Scientist: The target is a PilZ domain-containing protein from Desulfobotulus, possibly just one domain of it: MIQTKNPAEKRRFPFRPETRNLIHFTVLGEEGAITMQGMGRTLNISLGGVLLEIHAPVPEGKKVQLSMGMGDDVLDLDAVVAHARPSGKNTIYAGLSFLPMTGPKAKLLSLFIEQFESE

The starting antibody Fv, with VH and VL each numbered sequentially, is: VH: QVQLVQSGAEVKKPGSSVKVSCKASGGTFSDLVIGWVRQAPGQGLEWMGVIDPVDGKTDYPQRFQGRVTITADESTATAYMELRSLRSDDTAVYYCARVRVLSENQPILNYWGQGTLVTVSS VL: DIQMTQSPSSLSASVGDRVTITCRASDMIDDDLNWYQHKPGEAPKLLIYSAFILHTGVPSRFSGSGSGTDFTLTINNLQPEDFATYYCQQTYDAELSFGGGTKVEIK

Here is the predicted structure of the unmutated complex.
């Protein structure tokens, strides 16, 4: 029986994934200890949260720090894993809810969202 | 902010060819993978192919292989789609679109030109 | 070749209704499916990709579901601007086939 997907028989779209919209994430455990980190692809984003595609499981409820580039600056945001589900591929879709942030951070986030939506 | 502006409407005779342009502005052309989609009157959308302007790499669906040529000119930030040996059923609106390639080589067409009507009549 | 069959081909609905559109693939395509909205005189607009991921800026009244061969686009609380034709597109192979479309008309 043929499985649901057979890469050897599929003529895939031949262009490689772009590297844009990747952000760095750091999962925090007790007392702020780093339990994992990596890069995630931003799938959508709002003032309330972000949906990331990542390559490793992340427990729901864990705190996560996100680092995004803003020109020469880095915007750091704090979030919590609200949900995580397998993509049906070798990735995980993680929905992150932003924790309260300062007014200046919220303004920078709004600018980032505007740029993301204009793509 | 990237914009895709296409050339104007054309009227063509059967057997001729048409070359539709798609000019990118407001961004870096070398970052844009450009695809082409058409829609004949009363019909659905139909994929025609794609180009990466940096290296000129293309891919075409089987039904258009040999009839379509997609090119790009980085100096003018313009992509082109040429369809040869036109028939009356090639009458359609032709769109260019920015293609973003996600994980597992998954394309999305997230930003589209305004469309170019090509009418093929005898 | 992967054939994409949409149903219904058209439907009539009123503002405020819940509308459901289906798309069926002739072969297993996992989650490799996008949904587009197309209004006359405008370019198509991406709504959903990977079967259920809402594209940024798309209202949350739109949702997608399904995997494998059977997929659904749902519009809750239909608005005047939602009257359009909706297309699915498989991205499982590079043919990138579209469905035939579903026209949502005002009742």
């Amino acid at each position: 029986m043929i499985q649901t997907k057979n890469p050897a028989e599929k003529r895939r779209f031949p262009f490689r994934p772009e590297t844009r919209n990747l952000i760095h994430f750091t999962v925090l455990g007790e007392e702020g200890a780093i339990t994992m980190q990596g890069m995630g692809r931003t799938l959508n984003i709002s003032l309330g949260g972000v949906l990331l595609e990542i390559h490793a499981p992340v427990p729901e409820g864990k705190k996560v720090q996100l680092s995004m580039g803003m020109g020469d600056d880095v915007l750091d945001l704090d979030a919590v894993v609200a949900h995580a589900r397998p993509s049906g591929k070798n990735t995980i879709y993680a929905g992150l809810s932003f924790l309260p942030m300062t007014g200046p951070k919220a303004k920078l986030l709004s600018l980032f969202i505007e740029q993301f939506e204009s793509e | 902010q990237v914009q895709l502006v296409q050339s104007g409407a054309e009227v063509k005779k059967p057997g001729s060819s048409v070359k539709v342009s798609c000019k990118a502005s407001g961004g870096t052309f070398s970052d844009l993978v450009i695809g082409w989609v058409r829609q004949a009157p009363g019909q659905g959308l139909e994929w025609m192919g794609v180009i990466d302007p940096v290296d000129g790499k293309t891919d075409y669906p089987q039904r258009f292989q040999g009839r379509v040529t997609i090119t790009a000119d980085e100096s003018t930030a313009t992509a082109y789609m040429e369809l040869r040996s036109l028939r009356s059923d090639d009458t359609a609106v032709y769109y260019c679109a920015r293609v973003r390639v996600l994980s597992e080589n998954q394309p999305i067409l997230n930003y589209w030109g305004q469309g170019t009507l090509v009418t093929v009549s005898s | 070749d992967i054939q994409m069959t949409q149903s219904p081909s058209s439907l009539s609905a009123s503002v405020g209704d819940r509308v459901t559109i289906t798309c069926r693939a002739s072969d297993m395509i996992d989650d490799d499916l996008n949904w587009y909205q197309h209004k006359p005189g405008e370019a198509p607009k991406l709504l959903i990709y990977s079967a259920f991921i809402l594209h940024t800026g798309v209202p949350s009244r739109f949702s997608g579901s399904g995997s494998g061969t059977d997929f659904t686009l749902t519009i809750n609380n239909l608005q005047p601007e939602d009257f359009a034709t909706y297309y699915c597109q498989q991205t499982y192979d590079a043919e990138l086939s579209f469905g035939g479309g579903t026209k949502v008309e005002i009742k």

What is the site like?

Colleague: It includes a target loop from K10 to N21, rich in charged residues and holding two phenylalanines, F13 and F15. Alongside are strand residues such as L43, L51, E53 and Y93, a loop from S87 to K89, and the end of the chain, F116 to E119. All structures and changes in binding here are computed predictions, not measurements.

Scientist: What does VH V33I, in CDR-H1, do?

Colleague: The starting design has no reliable pose, so the valine has no contacts to name. Predicted affinity is about the same, and the substitution is not kept. The isoleucine lies against the target's F15, but its extra carbon brings no evident benefit.

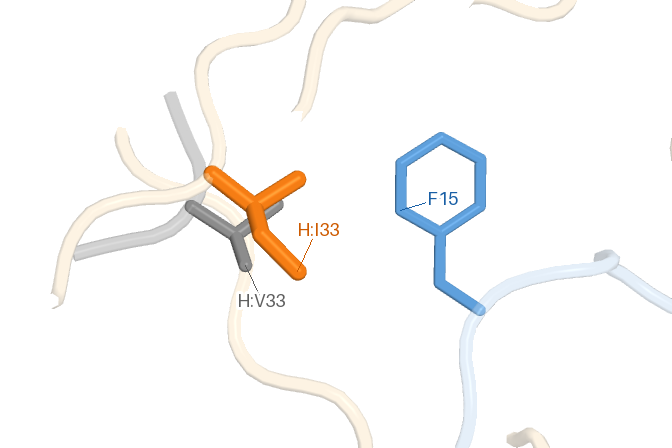
Close-up of VH V33I with the target's F15, showing the old side chain in gray, the new one in orange and the target in blue. Here and below, any dashes link polar atoms that lie close in one sampled model; a bond that most other predictions lack is treated as absent in the text.

Scientist: And VL T56S, in CDR-L2?

Colleague: The threonine's partners are unknown for the same reason. This also leaves predicted affinity essentially unchanged, so the starting design stays. The serine hydrogen-bonds to the target's N44 and touches E117. Both side chains carry a hydroxyl, which may make them interchangeable here.

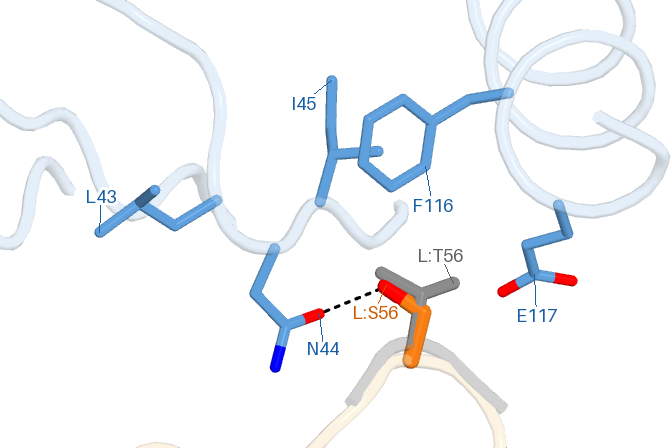
Close-up of VL T56S with target residues L43, N44, I45, F116 and E117.

Scientist: What about VH R100K, in CDR-H3?

Colleague: The arginine cannot be placed against the target in the starting design. With lysine, predicted affinity hardly moves, and the substitution is set aside. The positive charge is preserved, but the pose remains uncertain, so this says little about what the position needs.

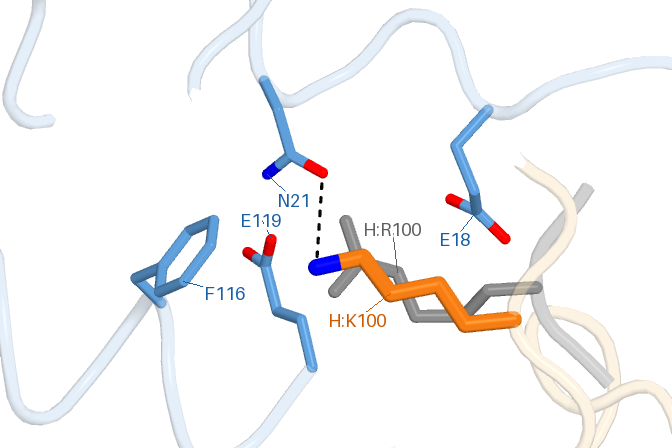
Close-up of VH R100K with target residues E18, N21, F116 and E119.

Scientist: How does VL D30Y, in CDR-L1, fare?

Colleague: The aspartate likewise has no dependable contacts. Predicted affinity is much higher, and this variant becomes the best design so far. The tyrosine rests on the target's G88. Glycine leaves its backbone exposed, and a flat ring can cover that surface better than a short, charged side chain. That may help settle the pose, though one contact hardly explains so large a gain.

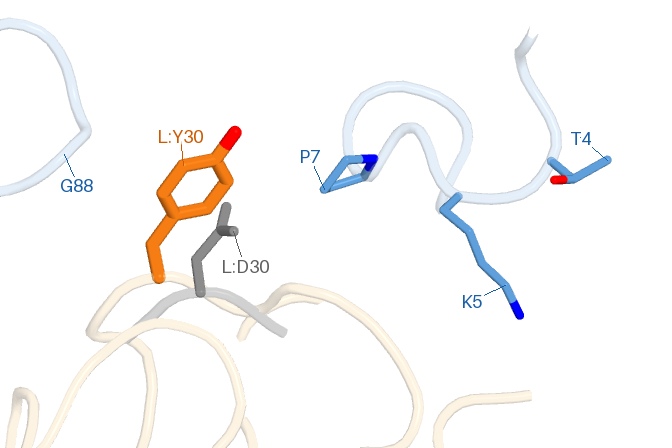
Close-up of VL D30Y with target residues T4, K5, P7 and G88.

Scientist: On that background, what does VH L102I do?

Colleague: This CDR-H3 leucine hydrogen-bonds through its backbone to the target's N21. The variant has higher predicted affinity and is carried forward. Isoleucine keeps that bond and also meets the target's L43, so branching nearer the backbone probably suits this hydrophobic spot. Elsewhere, VL D27 gains contact with the target's K10, while VL L54 loses a backbone hydrogen bond to N44.

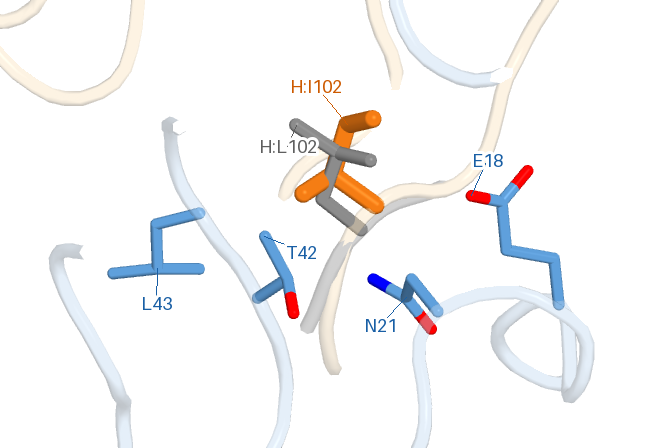
Close-up of VL-neighboring site VH L102I with target residues E18, N21, T42 and L43.

Scientist: What happens with VH R100V?

Colleague: In the best design so far, the arginine forms a salt bridge with the target's E18, hydrogen-bonds to the backbone of F116 and E119, and lies against all three. Valine lowers predicted affinity and is dropped. It only grazes E119, and new contacts elsewhere, including a salt bridge from VL D32 to the target's R12, do not compensate. This acidic patch seems to want a long, positive side chain, which the earlier lysine also offered.

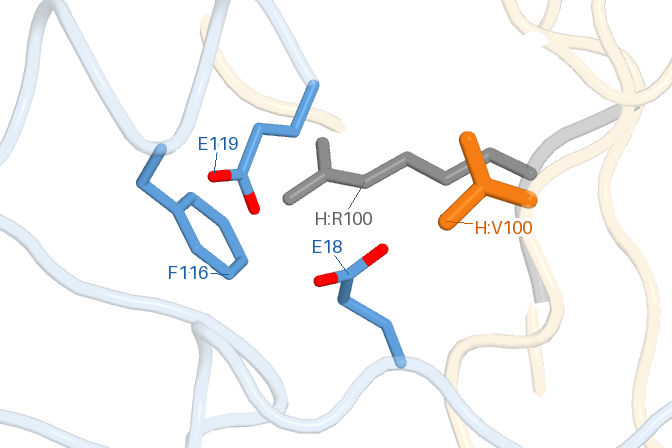
Close-up of VH R100V with target residues E18, F116 and E119.

Scientist: And VL A94S, in CDR-L3?

Colleague: The alanine touches the target's R11, and their backbones share a hydrogen bond. Predicted affinity stays about level, so alanine remains. Serine preserves those contacts and adds hydrogen bonds to R11, but VL E95 loses its salt bridge to that same arginine. The gain and loss may cancel.

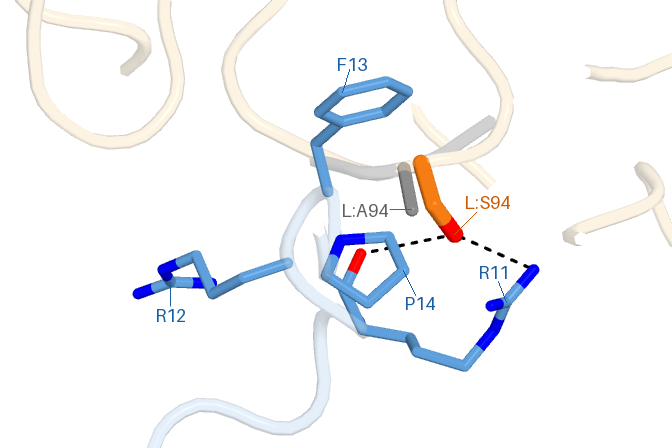
Close-up of VL A94S with target residues R11, R12, F13 and P14.

Scientist: What comes of VH P107N, in CDR-H3?

Colleague: The proline sits against the target's F13. With asparagine, predicted affinity is higher, giving a new best design so far. The F13 contact persists, so the differences lie elsewhere. VH R98 gains a salt bridge to the target's E119, VH Y111 comes to rest on E119, and VL D93 hydrogen-bonds to the backbone of R11. Meanwhile, VH Y60, R100 and N105 give up contacts with the target's R11, E18 and R12, respectively. Removing proline's backbone constraint may let the loop seat differently.

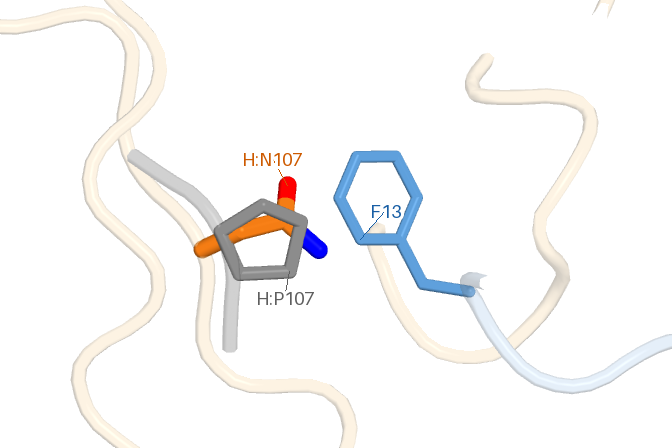
Close-up of VH P107N with the target's F13.

Scientist: What does VH V33I do in this newer design?

Colleague: Here the valine lies against the target's F15. Once again there is no appreciable change in predicted affinity, and valine stays. Isoleucine touches the same ring, so the smaller hydrophobic side chain appears sufficient.

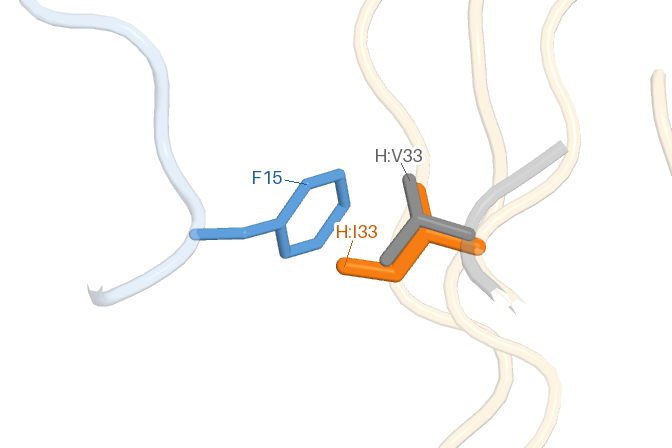
Close-up of VH V33I with the target's F15.

Scientist: How about VH V54R, in CDR-H2?

Colleague: The valine makes no consistent contact with the target. Predicted affinity is similar with arginine, which is not adopted. It finds no lasting partner either, so the added length and charge probably go unused.

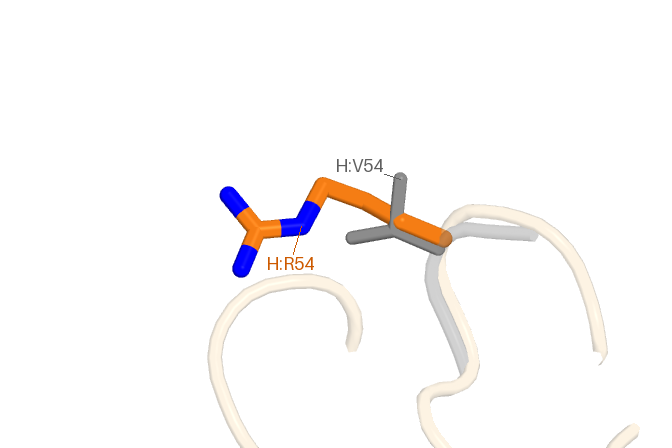
Close-up of VH V54R, with no target residue near enough to be drawn.

Scientist: And VH S103H, in CDR-H3?

Colleague: The serine hydrogen-bonds to the target's E53. Predicted affinity is much lower for this variant, so serine is retained. Histidine still bonds to E53, and it also touches and hydrogen-bonds to the target's R41. However, VH I102 loses both N21 and L43, its backbone bonding to R41 instead, and VH V101 loses the target's R16. The bulkier ring likely displaces its neighbors, costing more than the new bonds return.

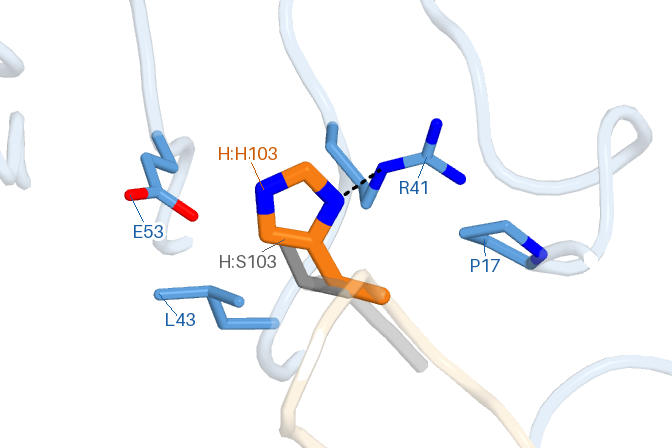
Close-up of VH S103H with target residues P17, R41, L43 and E53.

Scientist: What is the effect of VH R98H, at the base of CDR-H3?

Colleague: The arginine makes a salt bridge with the target's E119 and hydrogen-bonds to its backbone. The substitution gives lower predicted affinity and is discarded. Histidine makes only a glancing contact with E119. Being shorter and mostly uncharged at neutral pH, it presumably cannot replace either interaction.

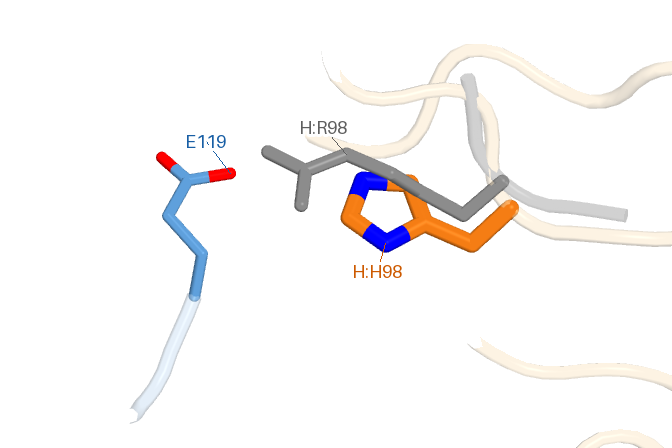
Close-up of VH R98H with the target's E119.

Scientist: What about VH S30R, in CDR-H1?

Colleague: The serine has no regular partner on the target. Predicted affinity is about unchanged, and the best design so far stands. The arginine has no regular partner either. Further off, a hydrogen bond to the target's R11 is gained by VH Y60 and lost by VL D93, and VL F52 reaches the target's R85, with no evident net effect.

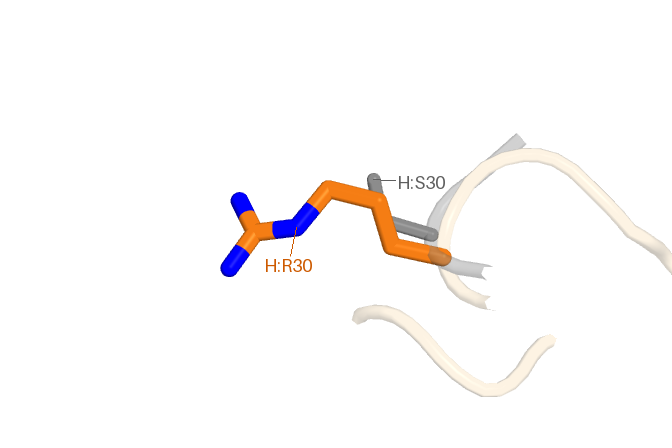
Close-up of VH S30R, with no target residue near enough to be drawn.

Scientist: And VL Y30E?

Colleague: The tyrosine now covers the target's G88 and K89. Glutamate brings predicted affinity down and is not kept. It forms a salt bridge with K89, but the ring's packing is gone, and VL F52 loses contact with the target's L51. Together with the original aspartate, this suggests that covering the loop matters more than pairing with its charge. An exposed salt bridge has to compete with water.

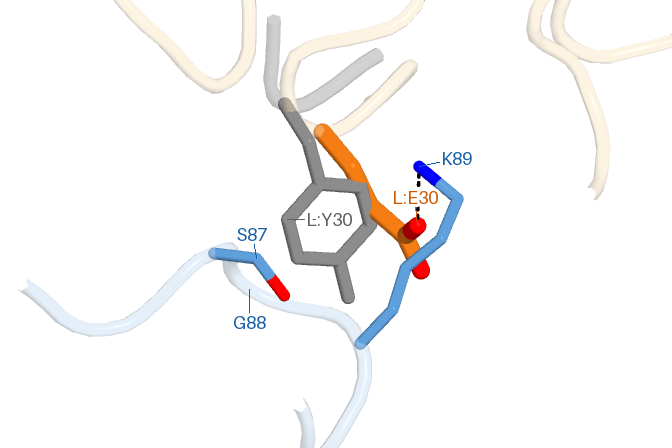
Close-up of VL Y30E with target residues S87, G88 and K89.

Scientist: Which design is best overall?

Colleague: The one combining VL D30Y, VH L102I and VH P107N. Its predicted affinity is much higher than the starting design's, and its interface is modelled with confidence. Its sequences are: VH: QVQLVQSGAEVKKPGSSVKVSCKASGGTFSDLVIGWVRQAPGQGLEWMGVIDPVDGKTDYPQRFQGRVTITADESTATAYMELRSLRSDDTAVYYCARVRVISENQNILNYWGQGTLVTVSS VL: DIQMTQSPSSLSASVGDRVTITCRASDMIYDDLNWYQHKPGEAPKLLIYSAFILHTGVPSRFSGSGSGTDFTLTINNLQPEDFATYYCQQTYDAELSFGGGTKVEIK

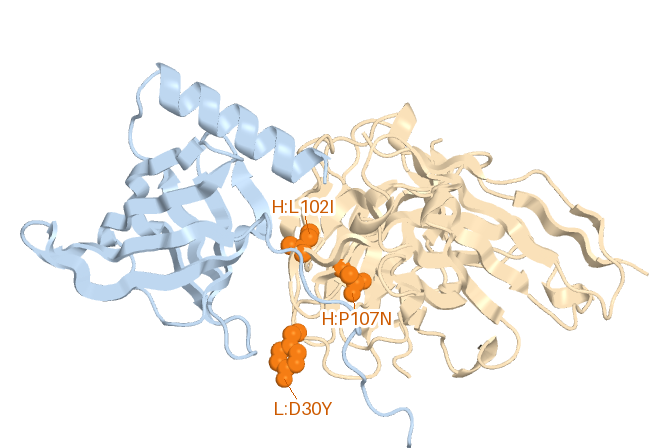
The whole final complex, with the target in pale blue, the binder in pale orange and the side chains that differ from the start as orange spheres.

Scientist: So what does this target want from a binder?

Colleague: The predictions favor an aromatic ring at VL 30, over the target's G88 and K89, and long, positive side chains at VH 98 and 100, facing its acidic E119 and E18. In the rest of CDR-H3, they favor isoleucine at VH 102 against the target's L43, a small hydrogen-bonding residue at VH 103 beside its E53, and asparagine over proline at VH 107.

Around these, VH V33, V50, V99 and V101 give hydrophobic cover to the target's F13 and F15, while VL F52 and I53 meet its L51. Acidic VH D59 and E104 pair with the target's R11 and R12, and VL D31 and D32 with its R85 and K89. Of these supporting positions only VH 33 is varied, so their individual worth is uncertain.

The predictions argue against an acid at VL 30, a bulky residue at VH 103, and short, uncharged replacements for the two CDR-H3 arginines. Arginine at VH 30 or 54 offers nothing, and a new hydrogen bond or salt bridge is a poor bargain when it costs existing packing.